# Side-chain replacements in a minibinder against a bacterial eL8/eL30-family protein

The target was a bacterial ribosomal protein eL8/eL30/eS12/Gadd45 domain-containing protein, possibly just one domain of it, and the binder was a 90-residue minibinder.

Target sequence: METPMQDRLLRLLGLGVRGRGAVVGVDRVREAALKGTLVLAVVAPDASPHSQEKVRPLLRARGIPVVEGPGAMELGHAVGREATAVVGVTDPNLARGIQRMLGPSLQGDGADGAPRGARSGG

Starting binder: MTLREIIKSAVEYGKEAAEVLEEDPEAKEVIEFSEYLESLRDKISSPKEIIKILKKTTFEDELMNMAAHLIIKLLEAGLEELKEEEERNQ

Backbone model:
């Protein structure tokens, strides 16, 4: 079950990076969030605590949806890297496609306010 | 990379995107979209012309509009890559 959905997500992210509608890595994702061009982010739950602390609070403060991704290795491979903590989607059409694929309640940023990053960062 | 390869790559990616977005690769909308893209690939040798056509085309299925948008982005990226290669080889 997870594998087919993960595969679809990873394929869309790879397309997004190739088409310059997505950015890779903590620094670029933070930059896009601060500029207001980041529409959603996919965060690897096994990323280091340092990486997660740089990303998750900023995304929460800005109201940017966070999708819990596969691990950093799988996420990195999908976008042509070894491993990455986060991929940010800046293209609104791509982001809409990802959200429709996942559904509003599957992997949303969590209205409960319990960030997965605190646990995964550990 | 050639202009032909840029088009082929973008069409294959666009067909893949349509299948991923629709969840059913055998859906009528996916099949028709894929056949349309193959027709563009077979009839048009200019990535820029395909971009112009896709920007003016609106599909009834909103997911196919999203896939077409991704194709436009890939064609634009491929053209930029080719321009950079030509500048390096001059």
């Amino acid at each position: 079950m997870e594998t087919p959905m993960q595969d679809r997500l990873l394929r869309l992210l790879g397309l997004g990076v190739r088409g310059r509608g997505a950015v890779v890595g903590v620094d670029r994702v933070r930059e896009a969030a601060l500029k207001g061009t980041l529409v959603l982010a996919v965060v690897a739950p096994d990323a280091s605590p340092h990486s997660q602390e740089k990303v998750r609070p900023l995304l929460r403060a800005r109201g940017i949806p966070v999708v819990e991704g596969p691990g950093a290795m799988e996420l990195g491979h999908a976008v042509g890297r070894e491993a990455t903590a986060v991929v940010g989607v800046t293209d609104p059409n791509l982001a809409r496609g990802i959200q429709r694929m996942l559904g509003p309640s599957l992997q949303g940023d969590g209205a409960d306010g319990a960030p997965r990053g605190a646990r995964s960062g550990g | 990379m050639t202009l032909r390869e840029i088009i082929k790559s973008a069409v294959e990616y666009g067909k893949e995107a349509a299948e991923v977005l629709e969840e059913d690769p055998e859906a009528k909308e996916v099949i028709e979209f894929s056949e349309y893209l193959e027709s563009l690939r077979d009839k048009i040798s200019s990535p820029k012309e395909i971009i112009k056509i896709l920007k003016k085309t609106t599909f009834e299925d909103e997911l196919m509009n999203m896939a077409a948008h991704l194709i436009i982005k890939l064609l634009e990226a491929g053209l930029e890559e080719l321009k950079e290669e030509e500048e390096r080889n001059q």

The site combined two helical stretches of the target. One supplied L12 and L15, flanked by R8, R11 and R18 and followed by G19 and the loop residue R20. The other supplied N93, L94, R96 and G97, with D91 in a loop just before it. The binder met this surface mainly through helices 1 and 4.

Nothing here was measured: all structures and binding effects are computational predictions. Each mutant was built on the best design so far and compared with it.

## E16W and V20Q

My read on E16W with V20Q was a large predicted loss in affinity. In binder helix 1, E16 had formed a salt bridge with target R11, while V20 had nestled against R8, R11 and L12. The mutant could not be placed reliably on the target. Losing the charge pair and putting a polar amide beside a leucine could both have hurt.

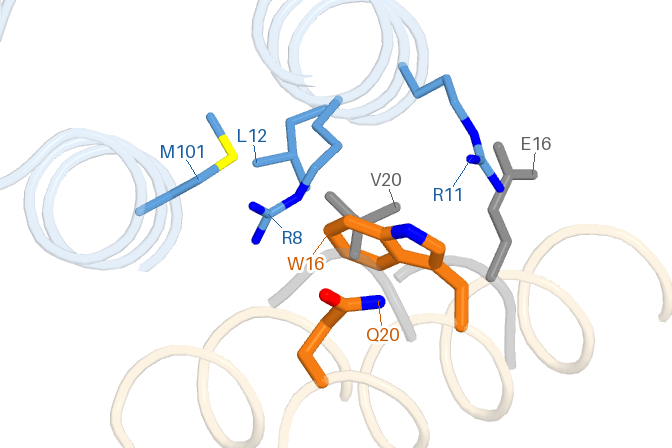
E16W and V20Q overlaid on the earlier pose, with old side chains gray, new ones orange and target R8, R11, L12 and M101 blue. Only one of the repeated predictions is pictured each time, with dashes for its possible hydrogen bonds; a bond that most other predictions lack is treated as absent in the text.

## L21R

With L21R, predicted affinity worsened sharply. Binder L21, in helix 1, had rested against target L12, and the arginine version had no dependable binding pose. A positive charge probably suited neither that hydrophobic partner nor the target arginines nearby.

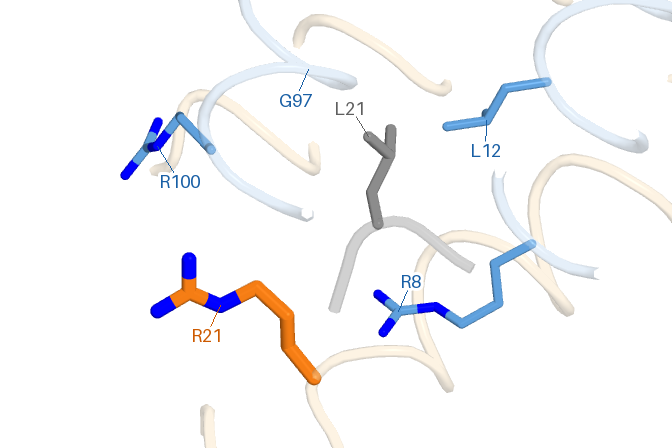
L21R overlaid on the earlier pose, with target R8, L12, G97 and R100.

## V20I

Under V20I, the modelled interface became neither stronger nor weaker. Isoleucine kept valine's packing partners and reached target M101, but the backbone hydrogen bond to R8 disappeared. So did binder L21's contact with target L12 and binder E23's salt bridge with target R8. Gains and losses may have cancelled, and valine stayed.

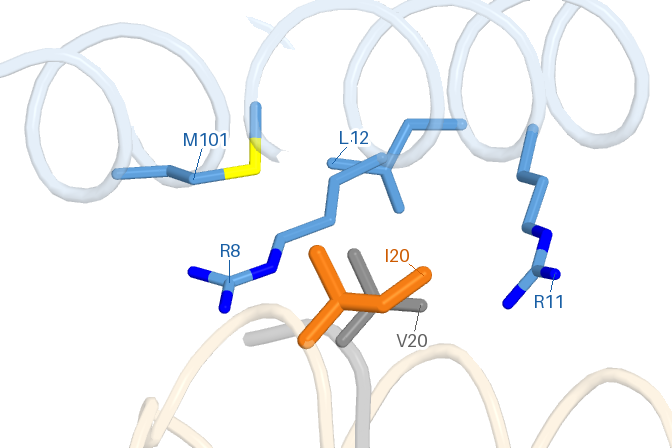
V20I with target R8, R11, L12 and M101.

## Y13W, V20W, K73H and A77W

Carrying Y13W, V20W, K73H and A77W, the binder was predicted to hold the target far more weakly. In helix 1, Y13 had lain against target L15 and hydrogen-bonded to R18, and V20 had been well surrounded. In helix 4, K73 and A77 had only grazed the target. No reliable pose emerged, perhaps because three tryptophans were too bulky, though no single replacement could be blamed.

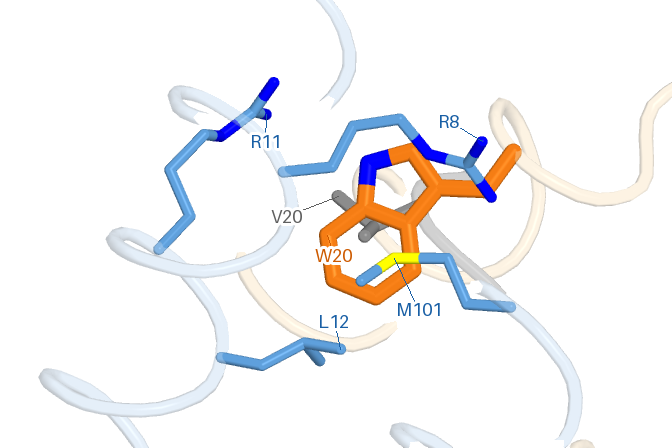
V20W overlaid on the earlier pose, with target R8, R11, L12 and M101.

## Y13E, E16D, L21A and L70R

The combination of Y13E, E16D, L21A and L70R severely compromised predicted affinity. With no trustworthy pose, the old contacts offered the only clues. The replacements shortened the acid that paired with target R11, trimmed the leucine that met L12, and put charges where binder Y13 had met target L15 and R18 and binder L70 had met target L94. The starting design remained the best so far.

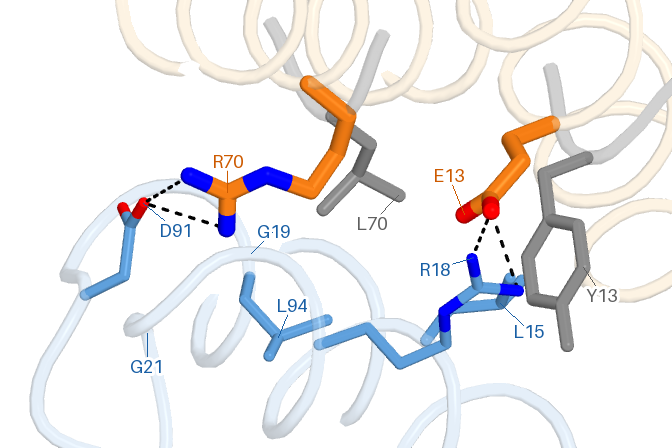
Y13E and L70R with target L15, R18, G19, D91 and L94.

## Y13D

I read Y13D as a large predicted gain in affinity, and it was carried forward. Aspartate still touched target L15, and it exchanged tyrosine's hydrogen bond and packing with R18 for a salt bridge. Binder L70 also shifted from target L94 to L15. The new charge pair was the likeliest benefit, suggesting that the previous mutant suffered from its other replacements or from glutamate's extra length.

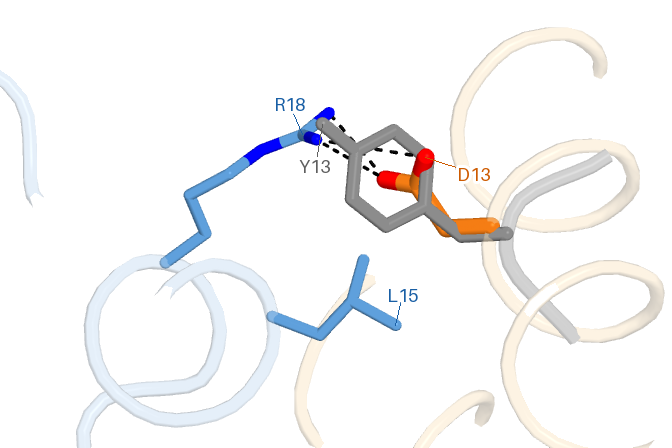
Y13D with target L15 and R18.

## S9E, L70F, K73T and E81Q

After S9E, L70F, K73T and E81Q, computed affinity worsened. In binder helix 4, F70 met target L12 and L94 instead of L15, while T73 lay against G19 as lysine had. Binder E9 found no lasting partner, and position 81 still only brushed target R20. Losing the L15 contact may have mattered, but the replacements were not tested separately.

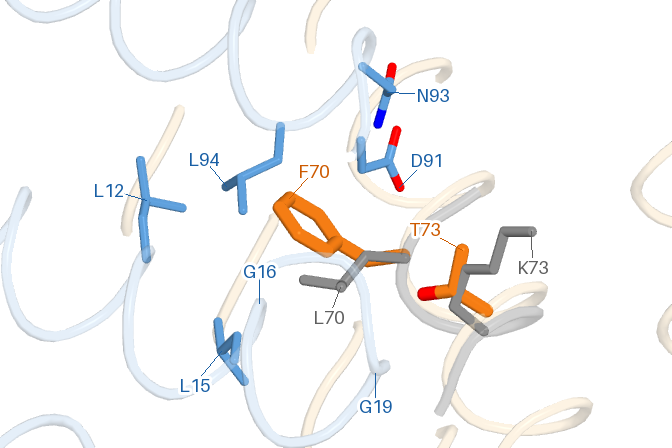
L70F and K73T with target L12, L15, G19, D91 and L94.

## L74Y

Under L74Y, the predicted interface became much weaker. Binder L74, in helix 4, had fitted against target R18 and G19. Tyrosine kept only R18, and binder L70 lost target L15. Glycine lets a side chain approach the backbone closely, so the larger ring may have wedged the helices apart.

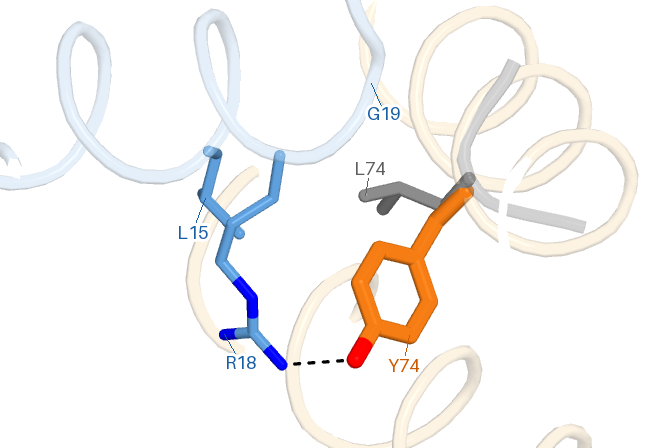
L74Y with target L15, R18 and G19.

## E16R and L74F

Carrying E16R and L74F, the binder formed a far weaker modelled interaction than the best design so far. Binder R16 gave up the salt bridge with target R11 and merely skimmed L15. Binder F74 traded target R18 for L15 while keeping G19, and binder L70 again lost L15. Both the charge reversal and another ring at 74 were plausible causes.

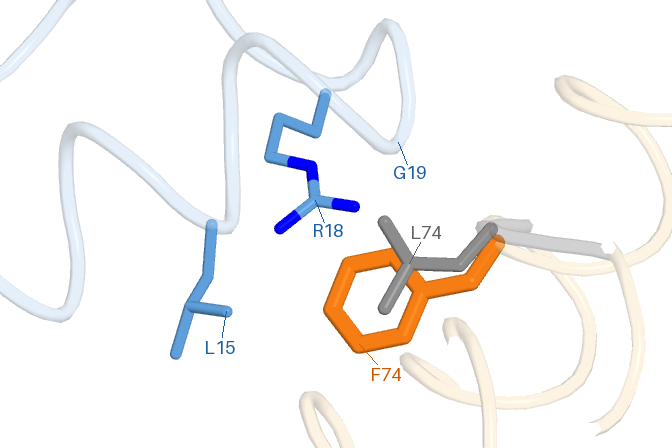
L74F with target L15, R18 and G19.

## E23G

The E23G replacement boosted predicted affinity and was kept. By this stage binder E23, in the loop after helix 1, hardly reached target R8, and the same held for glycine. The contacts did not explain the gain, although glycine can ease a tight turn.

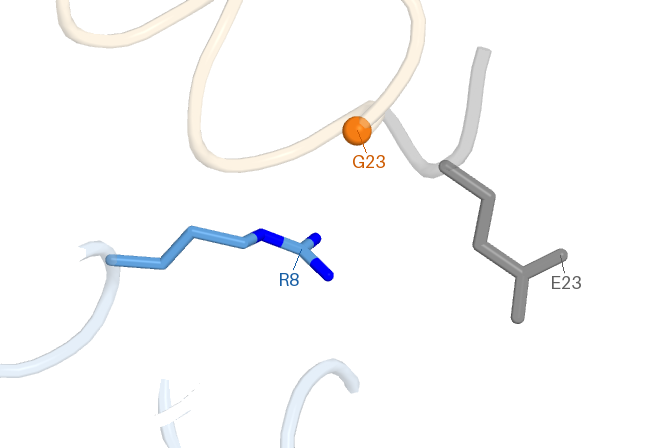
E23G with target R8.

## A17F

My read on A17F was a predicted loss in affinity. Binder A17, in helix 1, had only just reached target L15, whereas phenylalanine pressed against L12, L15 and L94. More hydrophobic contact did not help here, possibly because the ring crowded a space that suited a small residue.

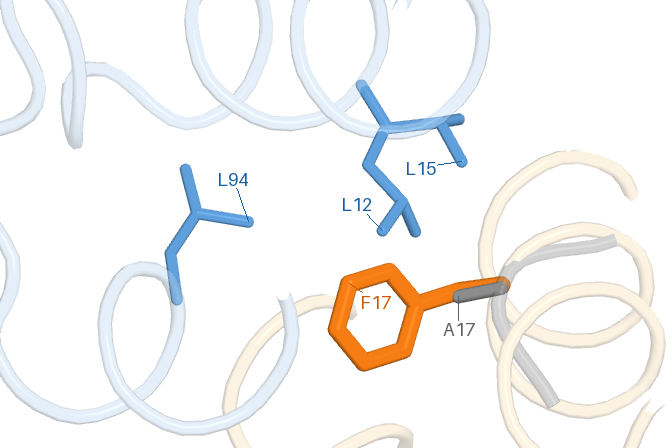
A17F with target L12, L15 and L94.

## S9R, M66I, L70M and K73N

With S9R, M66I, L70M and K73N, computed affinity improved, and all four were carried forward. Binder M70 kept target L15 and added L12 and L94, suggesting that a flexible chain could span this patch where phenylalanine had not. Binder I66 retained target G97 but lost R96, and binder N73 stayed against target G19. Binder R9 replaced a hydrogen bond to target R18 with packing that brought like charges close. Methionine was an appealing explanation, but the credit belonged to the group.

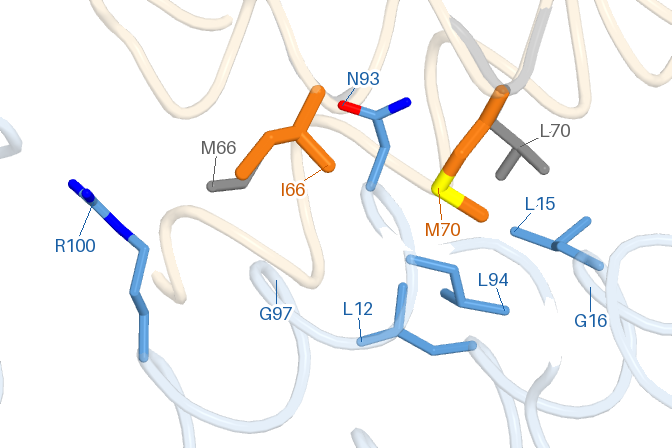
M66I and L70M, with the old binder overlaid on the new pose, beside target L12, L15, L94, G97 and R100.

## R9K, E19K, L21I and H69M

Under R9K, E19K, L21I and H69M, the modelled interface weakened greatly. In binder helix 4, M69 still touched target N93 but lacked histidine's hydrogen bonds to D91 and N93. Binder I21 lost target G97, and binder E16 stopped packing against target R11. Binder K9 behaved much like arginine, while K19 had no stable partner. The missing hydrogen bonds and thinner packing could each have contributed.

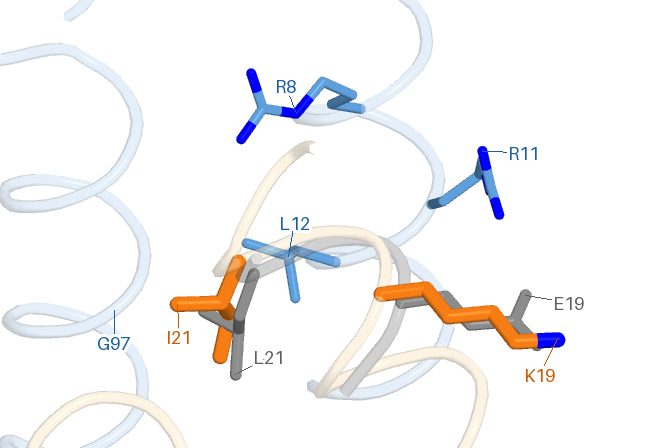
L21I and E19K with target R8, R11, L12 and G97.

## E81R

Carrying E81R, the binder roughly matched the best design so far in predicted affinity. The new arginine in helix 4 hydrogen-bonded to the backbone of target R18 but sat near the positive R20, and binder R9 lost its packing against target R18. These effects may have offset one another, and glutamate stayed.

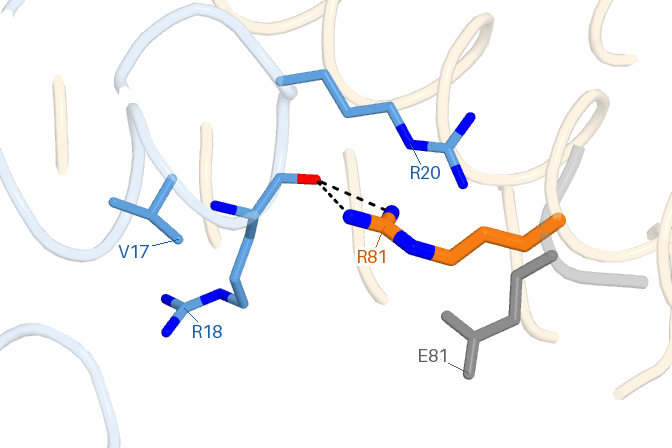
E81R with target V17, R18 and R20.

## K28I

The K28I replacement left predicted affinity about the same and was not kept. Neither side chain at this position in binder helix 2 made lasting contact with the target, which fitted the neutral result.

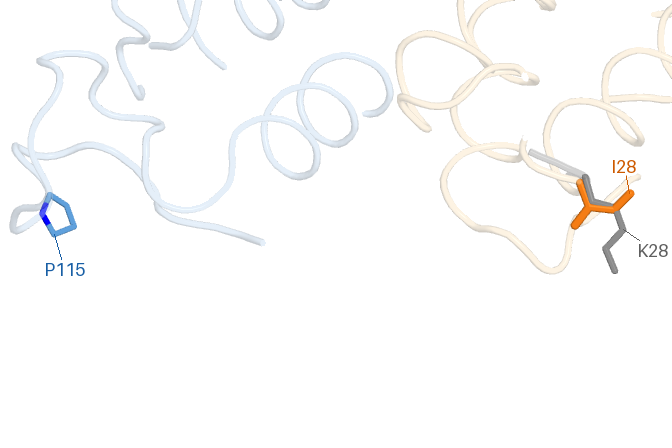
K28I with target P115.

## E22Y and I71T

I read E22Y with I71T as a predicted gain in affinity, and both were kept. Binder position 22, in helix 1, only grazed target R8 before and after, and position 71 in helix 4 had no persistent target contact. Binder H69 gained packing against target D91, hinting at an indirect adjustment, but the cause remained unclear.

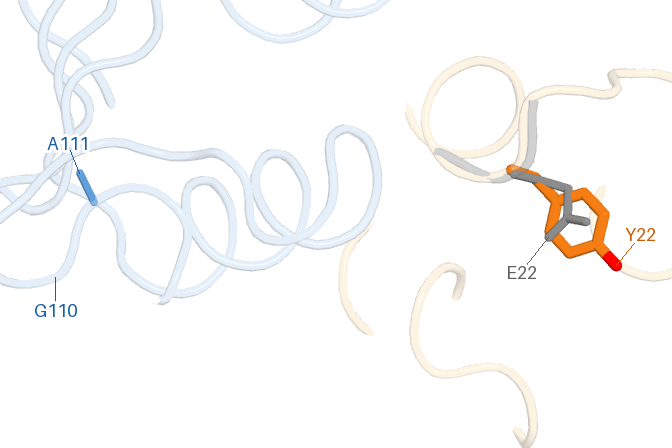
E22Y with target G110 and A111.

## The resulting design

That mutant was the best overall, with far better predicted binding than the start. It carried S9R, Y13D, E22Y, E23G, M66I, L70M, I71T and K73N.

Final binder: MTLREIIKRAVEDGKEAAEVLYGDPEAKEVIEFSEYLESLRDKISSPKEIIKILKKTTFEDELMNIAAHMTINLLEAGLEELKEEEERNQ

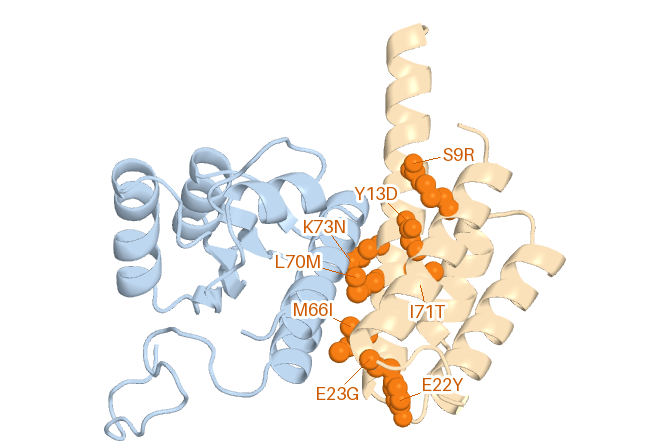
The final complex, with the target pale blue, the binder pale orange and side chains that differ from the start as orange spheres.

## What this target wants from a binder

The predictions favored acids facing the target's arginines. Binder D13 paired with target R18 and gave the largest gain from a single replacement. In the final model, binder E16 also paired with target R11, and binder E80 and E84 with target R20.

Against the target's leucine patch of L12, L15 and L94, the models favored moderate, nonaromatic hydrophobic side chains: valine or isoleucine at binder position 20, leucine at 21 and methionine at 70. Beside it, binder L74 covered target R18 and G19, while the polar binder residues H69 and N73 hydrogen-bonded to target D91, with H69 also reaching N93. Glycine was preferred to glutamate at binder loop position 23.

The predictions argued against arginine at binder position 21 and aromatic rings at 17 or 74. With less certainty, since those replacements came in groups, they also discouraged reversing the charge at 16, placing a very bulky or polar residue at 20, and removing the hydrogen bonds at 69.